The target is a STAS domain-containing protein from Planctomycetota.

Target sequence: MANEFATLQLVQNGETTIVNFLDCENLDQINIAACREQITEIVQRNQTKTLSFEMSNVHLIPSGMLGLLASLRDIVSKIRILNPSDDVREVLEITKLNQIFDVRDEVVP

Starting nanobody, numbered sequentially along its chain: DVQLQASGGGSVQAGGSLRLSCVASQNISAFLVMGWYRQVPGSQRERVALQSSDGSAYAGSVEGRFTISRDNAKNSIYLQMNNLKPEDSAVYYCDAQDYGIYWGQGTQVTVSS

Computed backbone of the complex, before any changes:
């Protein structure tokens, strides 16, 4: 694939790994298979224990993407959602996905 | 290609009802999250409804009027739309875990006053 990293940008390496979705505000055109491959490689390379998704720029997260994120419980100890919009936070709370994800507000470098 | 096929759209007068369906070609019983979205030409796609194994979420503009559901035996997800308003006119799409984000053709809903 010519564009292996179009979906995610690595912000911080280490056991706590932080990624973002670049300037994508709606995650409605992400290639899920490519995203899964990229995440798996990052987790293995960094021996990630906490995988954090910085979402301050995200307005829409489709069910396919939420499902992908939830499935990552199989390869990391903790999935963290940083700075979700009010709409995304409401979705996580009403669907109870906040029981799967650690939802936080904090400054990201 | 295995994709979700959305259907059930049409034209209806305000106050009417429609039921949209989305049929999968594979077993959906293991899917954690499924959803319905809509897009008016020239605008960004917006969330209408999401369903997980533990609950459902709706856009504020449709809460109380729309209900998402699934029928695992028919490999289908549904959107029951009641008390339709002209503002609900859009192309509607579905997605689910493991199908990727391939919106397909969608199904047009047109609500006239």

Every structure and outcome here comes from a computed prediction of the complex, with nothing measured in an assay.

The binder is first altered by A57H, and its predicted grip on the target loosens. A57, in CDR2, rests against the target's helical residues V91 and I94. Histidine keeps I94 and hydrogen-bonds to target E90, but both it and binder R47 lose touch with target V91. The new polar bond seems a poor exchange for that nonpolar packing, and the starting design remains the current lead.

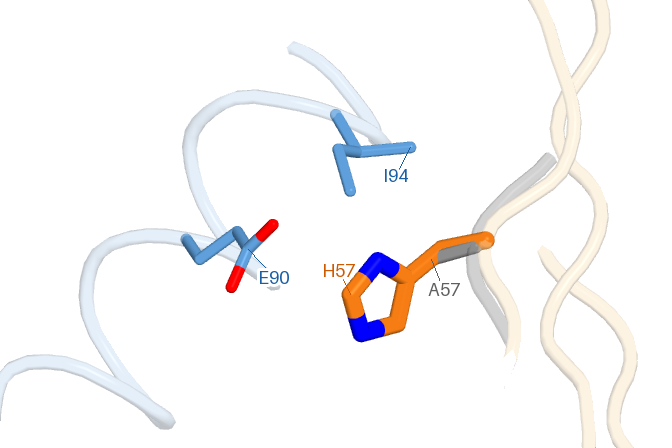
A57H beside target E90 and I94, with the old binder laid onto the new pose, the old side chain gray, the new one orange and target residues blue. Each close-up shows one of several predicted models, with close polar atoms joined by dashes; only those that persist from model to model count as bonds in the text.

L32D appears beneficial to predicted binding. This CDR1 leucine only grazes target A70, and aspartate finds no lasting partner. Elsewhere, binder V33 trades target L66 for T95, while binder Q44 and L50 pick up target N26 and I94, respectively. Binder S52 loses its bond to the target's T95 backbone, and binder A57 leaves target V91. The benefit may be indirect, since no contact at position 32 explains it. The L32D design becomes the current lead.

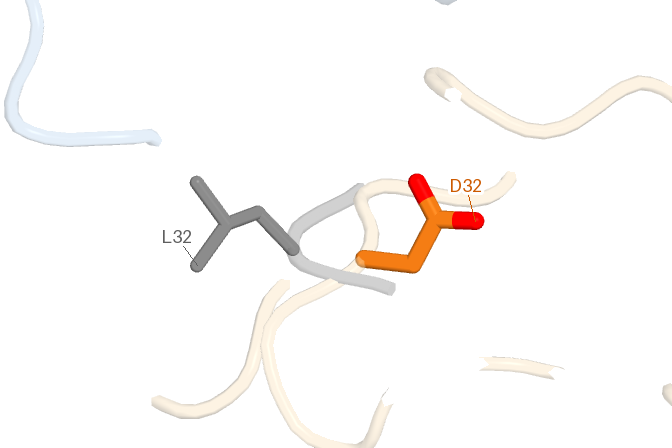
L32D, with the old binder laid onto the new pose and no target residue near enough to draw.

For the V33G+S56T variant, the interface is predicted to bind far worse. V33 in CDR1 lies against target S63 and T95, whereas S56 in CDR2 hardly reaches target I94. The variant cannot be placed reliably on the target. Glycine would remove the valine's packing and make the loop more flexible, a plausible cause, although the two mutations are not separated.

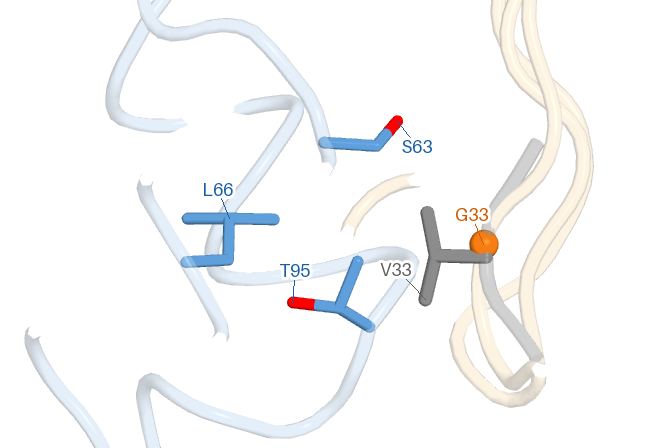
V33G laid onto the earlier pose, with target S63, L66 and T95.

Introducing S52F into the binder sharply lowers its predicted affinity. In the current lead, this CDR2 serine hydrogen-bonds to the backbone of target I94; with phenylalanine, no convincing complex emerges. The ring lacks a hydroxyl for that bond and is probably too large for a site so close to the target's main chain.

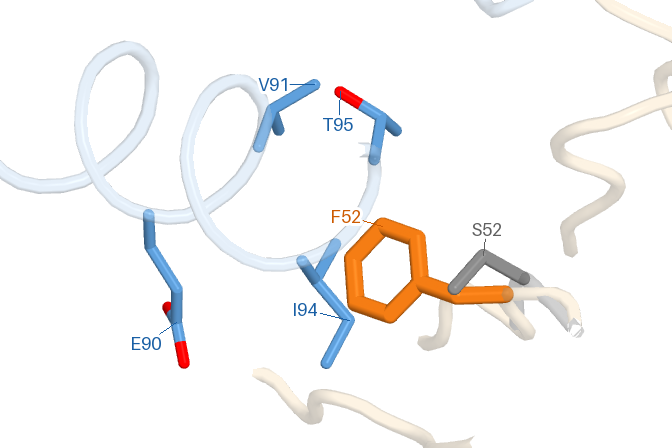
S52F laid onto the earlier pose, with target E90, V91, I94 and T95.

The binder is altered by G55S+D95R, and its modelled grip loosens greatly. S55 settles against target I94, which glycine only brushed. In CDR3, D95 hydrogen-bonds to both the backbone and the side chain of target S63, but arginine instead forms a salt bridge with target D87. The binder shifts, bringing its D32 to target S63 and taking its Y37 away from target L60 and P62. The new polar pairings apparently fail to replace the original fit.

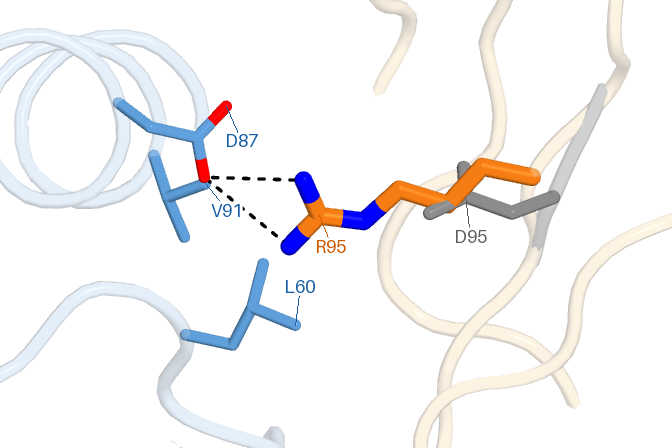
D95R with target L60, D87 and V91, the old binder laid onto the new pose.

D54T+A96P appears highly detrimental to predicted binding. In CDR2, threonine preserves the aspartate's contact with target K96 and adds a hydrogen bond to the target's I94 backbone. In CDR3, proline gives up the alanine's faint contact with target S63 and G64. Binder I101 also parts from target D28 and I32, and binder L50 from target I94. Proline may distort CDR3 right beside binder D95, but the threonine could share the blame.

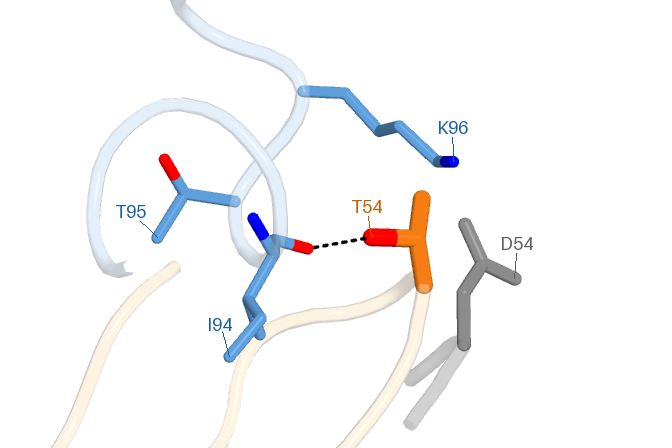
D54T with target I94, T95 and K96.

For the M34T variant, the interface is computed to bind about as before. The CDR1 methionine is only marginally in contact with target S63, and threonine makes no persistent contact, so there seems little to gain or lose. The mutation is not carried forward.

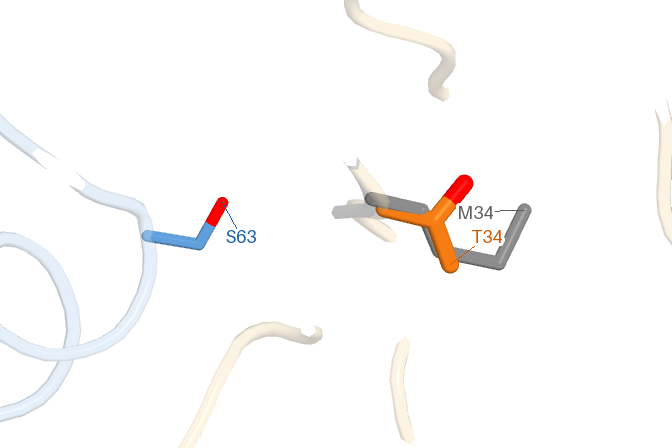
M34T with target S63.

Introducing G55M leaves the binder's predicted affinity roughly unchanged. Methionine lies against target I94, which glycine scarcely reached. However, binder S52 exchanges its bond to the target's I94 backbone for contact with target T95, and binder D54 leaves target K96. The gains and losses within CDR2 may cancel, and the current lead keeps G55.

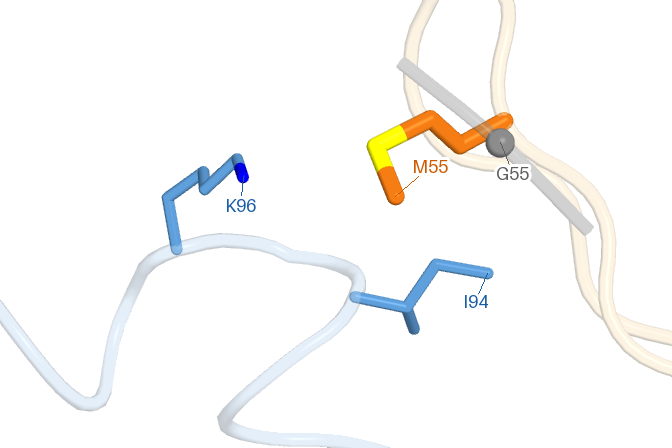
G55M with target I94 and K96.

The binder is altered by G100D, and its predicted hold becomes much weaker. G100 in CDR3 just skims target G64, and the aspartate variant has no dependable binding geometry. A spot where glycine meets glycine may offer little room for a side chain, particularly a charged one that needs water around it.

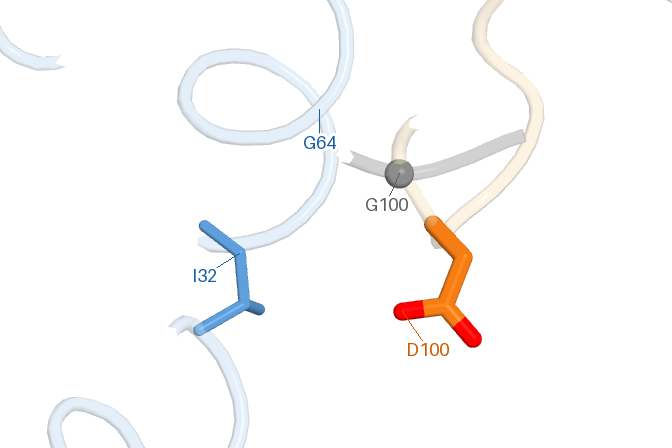
G100D with target I32 and G64.

G100N appears strongly detrimental to modelled binding as well. Asparagine makes only the same glancing contact with target G64, while binder I101 loses target D28 and binder L50 loses target I94. Because a neutral side chain also fares badly, charge alone is an unlikely explanation. The loop more probably depends on glycine's small size or on backbone angles that other residues adopt less easily.

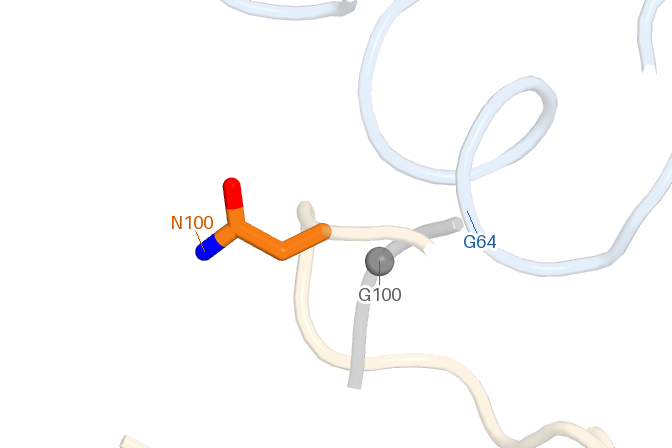
G100N with target G64.

For the variant with D95R alone, the interface is expected to bind far worse. The aspartate's hydrogen bonds to target S63 are removed, and no trustworthy arrangement takes their place. A short carboxylate can accept bonds from both a backbone amide and a serine hydroxyl, whereas arginine is a long, positively charged donor. This mutation is therefore damaging even without G55S.

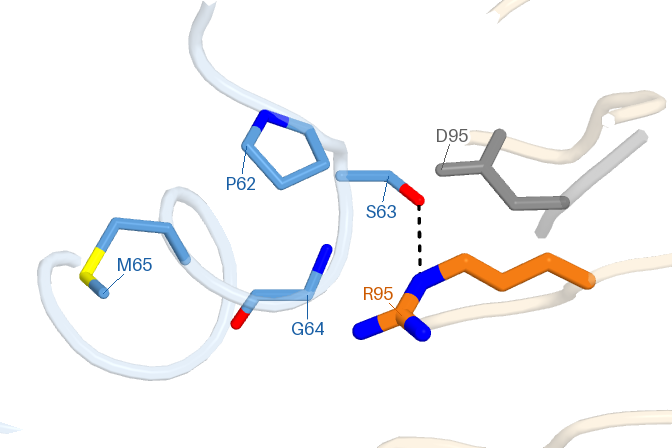
D95R with target P62, S63, G64 and M65.

Introducing L50V+D95R greatly lowers the binder's computed affinity. L50 in CDR2 covers target V91 and I94, and binder D95 holds target S63; with both replaced, the binder's position is uncertain. Since D95R alone causes a large loss, this design says little about valine except that it offers no rescue.

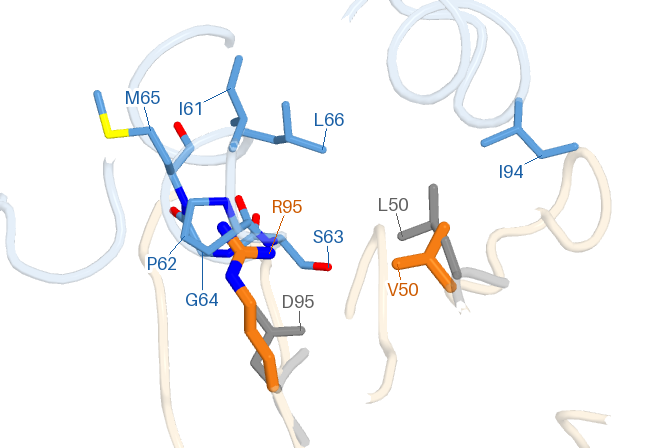
L50V+D95R laid onto the earlier pose, with target I61 through L66 and I94.

The binder is altered by S56T+Q97R, and its predicted grip slackens severely. Both original residues make only slight contact, binder S56 with target I94 and binder Q97, in CDR3, with target S63, G64 and G67. The variant yields no reliable complex, so contacts do not explain the loss. Arginine may crowd the target helix, but S56T appears in both this design and the V33G design and cannot be cleared.

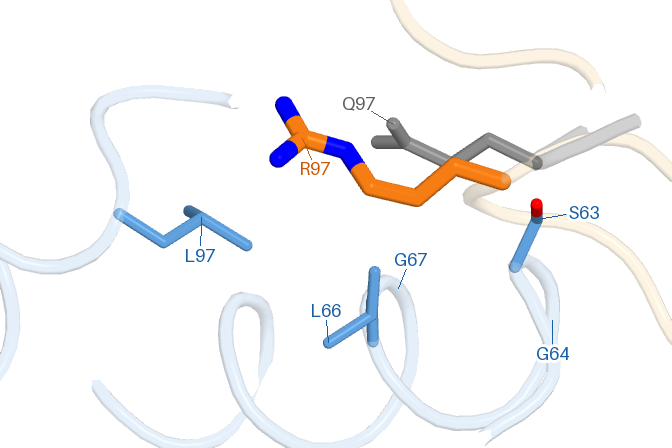
Q97R with target S63, G64, L66, G67 and L97.

L50I+D54Y appears beneficial to predicted binding. Isoleucine retains the leucine's hydrophobic contacts with target V91 and I94. Tyrosine keeps the aspartate's contact with target K96 and extends to target T95, plausibly because a ring offers a broad surface to the threonine methyl and the lysine's carbon chain. Neither CDR2 mutation is tested alone, so the credit belongs to the pair. Both join L32D in the current lead.

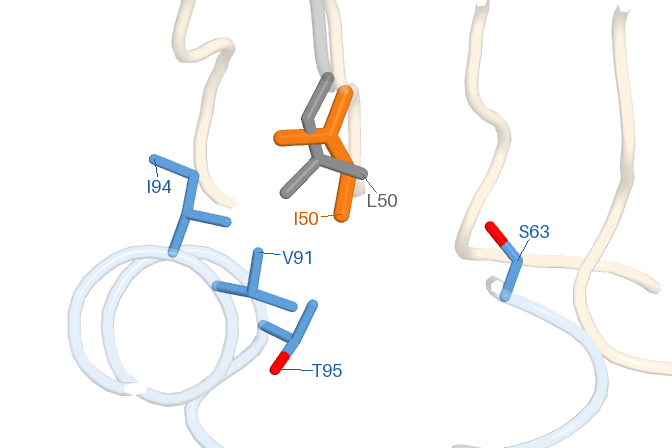
L50I with target S63, V91, I94 and T95.

For the D95Y+A96T variant, the interface is predicted to bind much worse. Tyrosine replaces the carboxylate bonded to target S63, and threonine enlarges a residue at the fringe of target S63 and G64. No credible placement results. The loss fits a need for aspartate at binder position 95, although A96T may contribute.

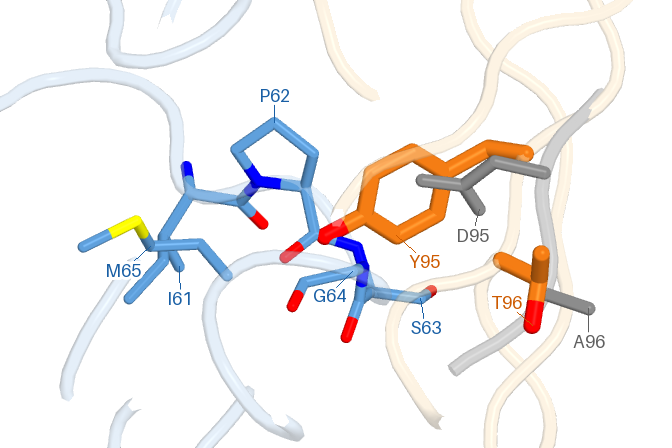
D95Y+A96T laid onto the earlier pose, with target I61 through M65.

Introducing S52W into the binder steeply lowers its expected affinity. The hydroxyl that bonds to the target's I94 backbone is gone, and the complex is again poorly defined. Tryptophan and phenylalanine together suggest that this position cannot house a large aromatic group, though they do not distinguish crowding from loss of the bond.

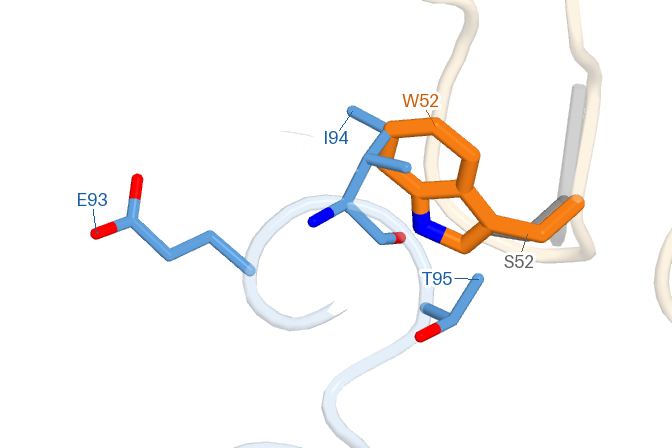
S52W laid onto the earlier pose, with target E93, I94 and T95.

The binder is altered by Y54Q+I101E, and its modelled grip becomes far looser. Glutamine still meets target K96 but gives up target T95. I101 in CDR3 nestles among target D28, I30, I32 and P62, of which glutamate keeps only I32. Binder R45 also loses target L60, and binder I50 loses target I94. A carboxylate probably suits this largely nonpolar patch poorly, especially near target D28, but either mutation could contribute.

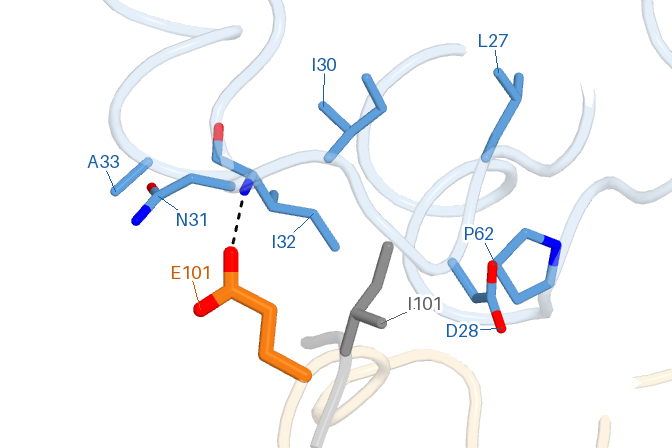
I101E with nearby target residues, including D28, I30, I32 and P62.

The best design overall is L32D+L50I+D54Y. It is predicted to bind far better than the starting nanobody, and its interface is modelled with moderate confidence.

Final sequence: DVQLQASGGGSVQAGGSLRLSCVASQNISAFDVMGWYRQVPGSQRERVAIQSSYGSAYAGSVEGRFTISRDNAKNSIYLQMNNLKPEDSAVYYCDAQDYGIYWGQGTQVTVSS

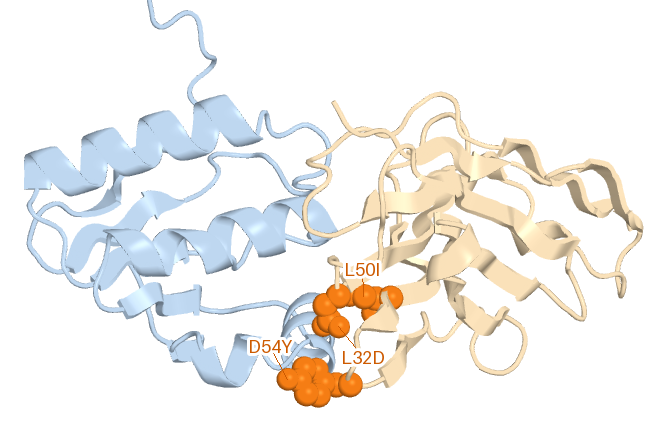
The whole final complex, with the target pale blue, the binder pale orange and the side chains that differ from the start as orange spheres.

The predictions favor a binder that meets this target with short hydrogen-bonding side chains flanked by nonpolar packing. Aspartate at binder position 95 holds target S63, and serine at 52 bonds to the target's I94 backbone. An aliphatic residue at binder position 50 covers target V91 and I94, while isoleucine at 101 fits against target I30, I32 and P62. Binder Y54, favored together with I50, lies over target T95 and K96. Binder position 32 does better with aspartate than leucine despite having no steady partner, and position 100 does best with glycine.

The framework also carries part of the modelled interface, although no mutation tests it. Aromatic Y37 of the binder meets target L60 and S63, and its W103 meets target D28 and P62. Binder R45 pairs with target D28, and binder R47 with target D87 and E90.

The predictions argue against large rings at binder position 52, histidine at 57, arginine at 95, and aspartate or asparagine at 100. With less certainty, because the mutations come in pairs, they also discourage glycine at 33, tyrosine at 95, proline at 96, arginine at 97 and glutamate at 101. Throughout, they favor keeping the existing packing over adding a polar bond at its expense.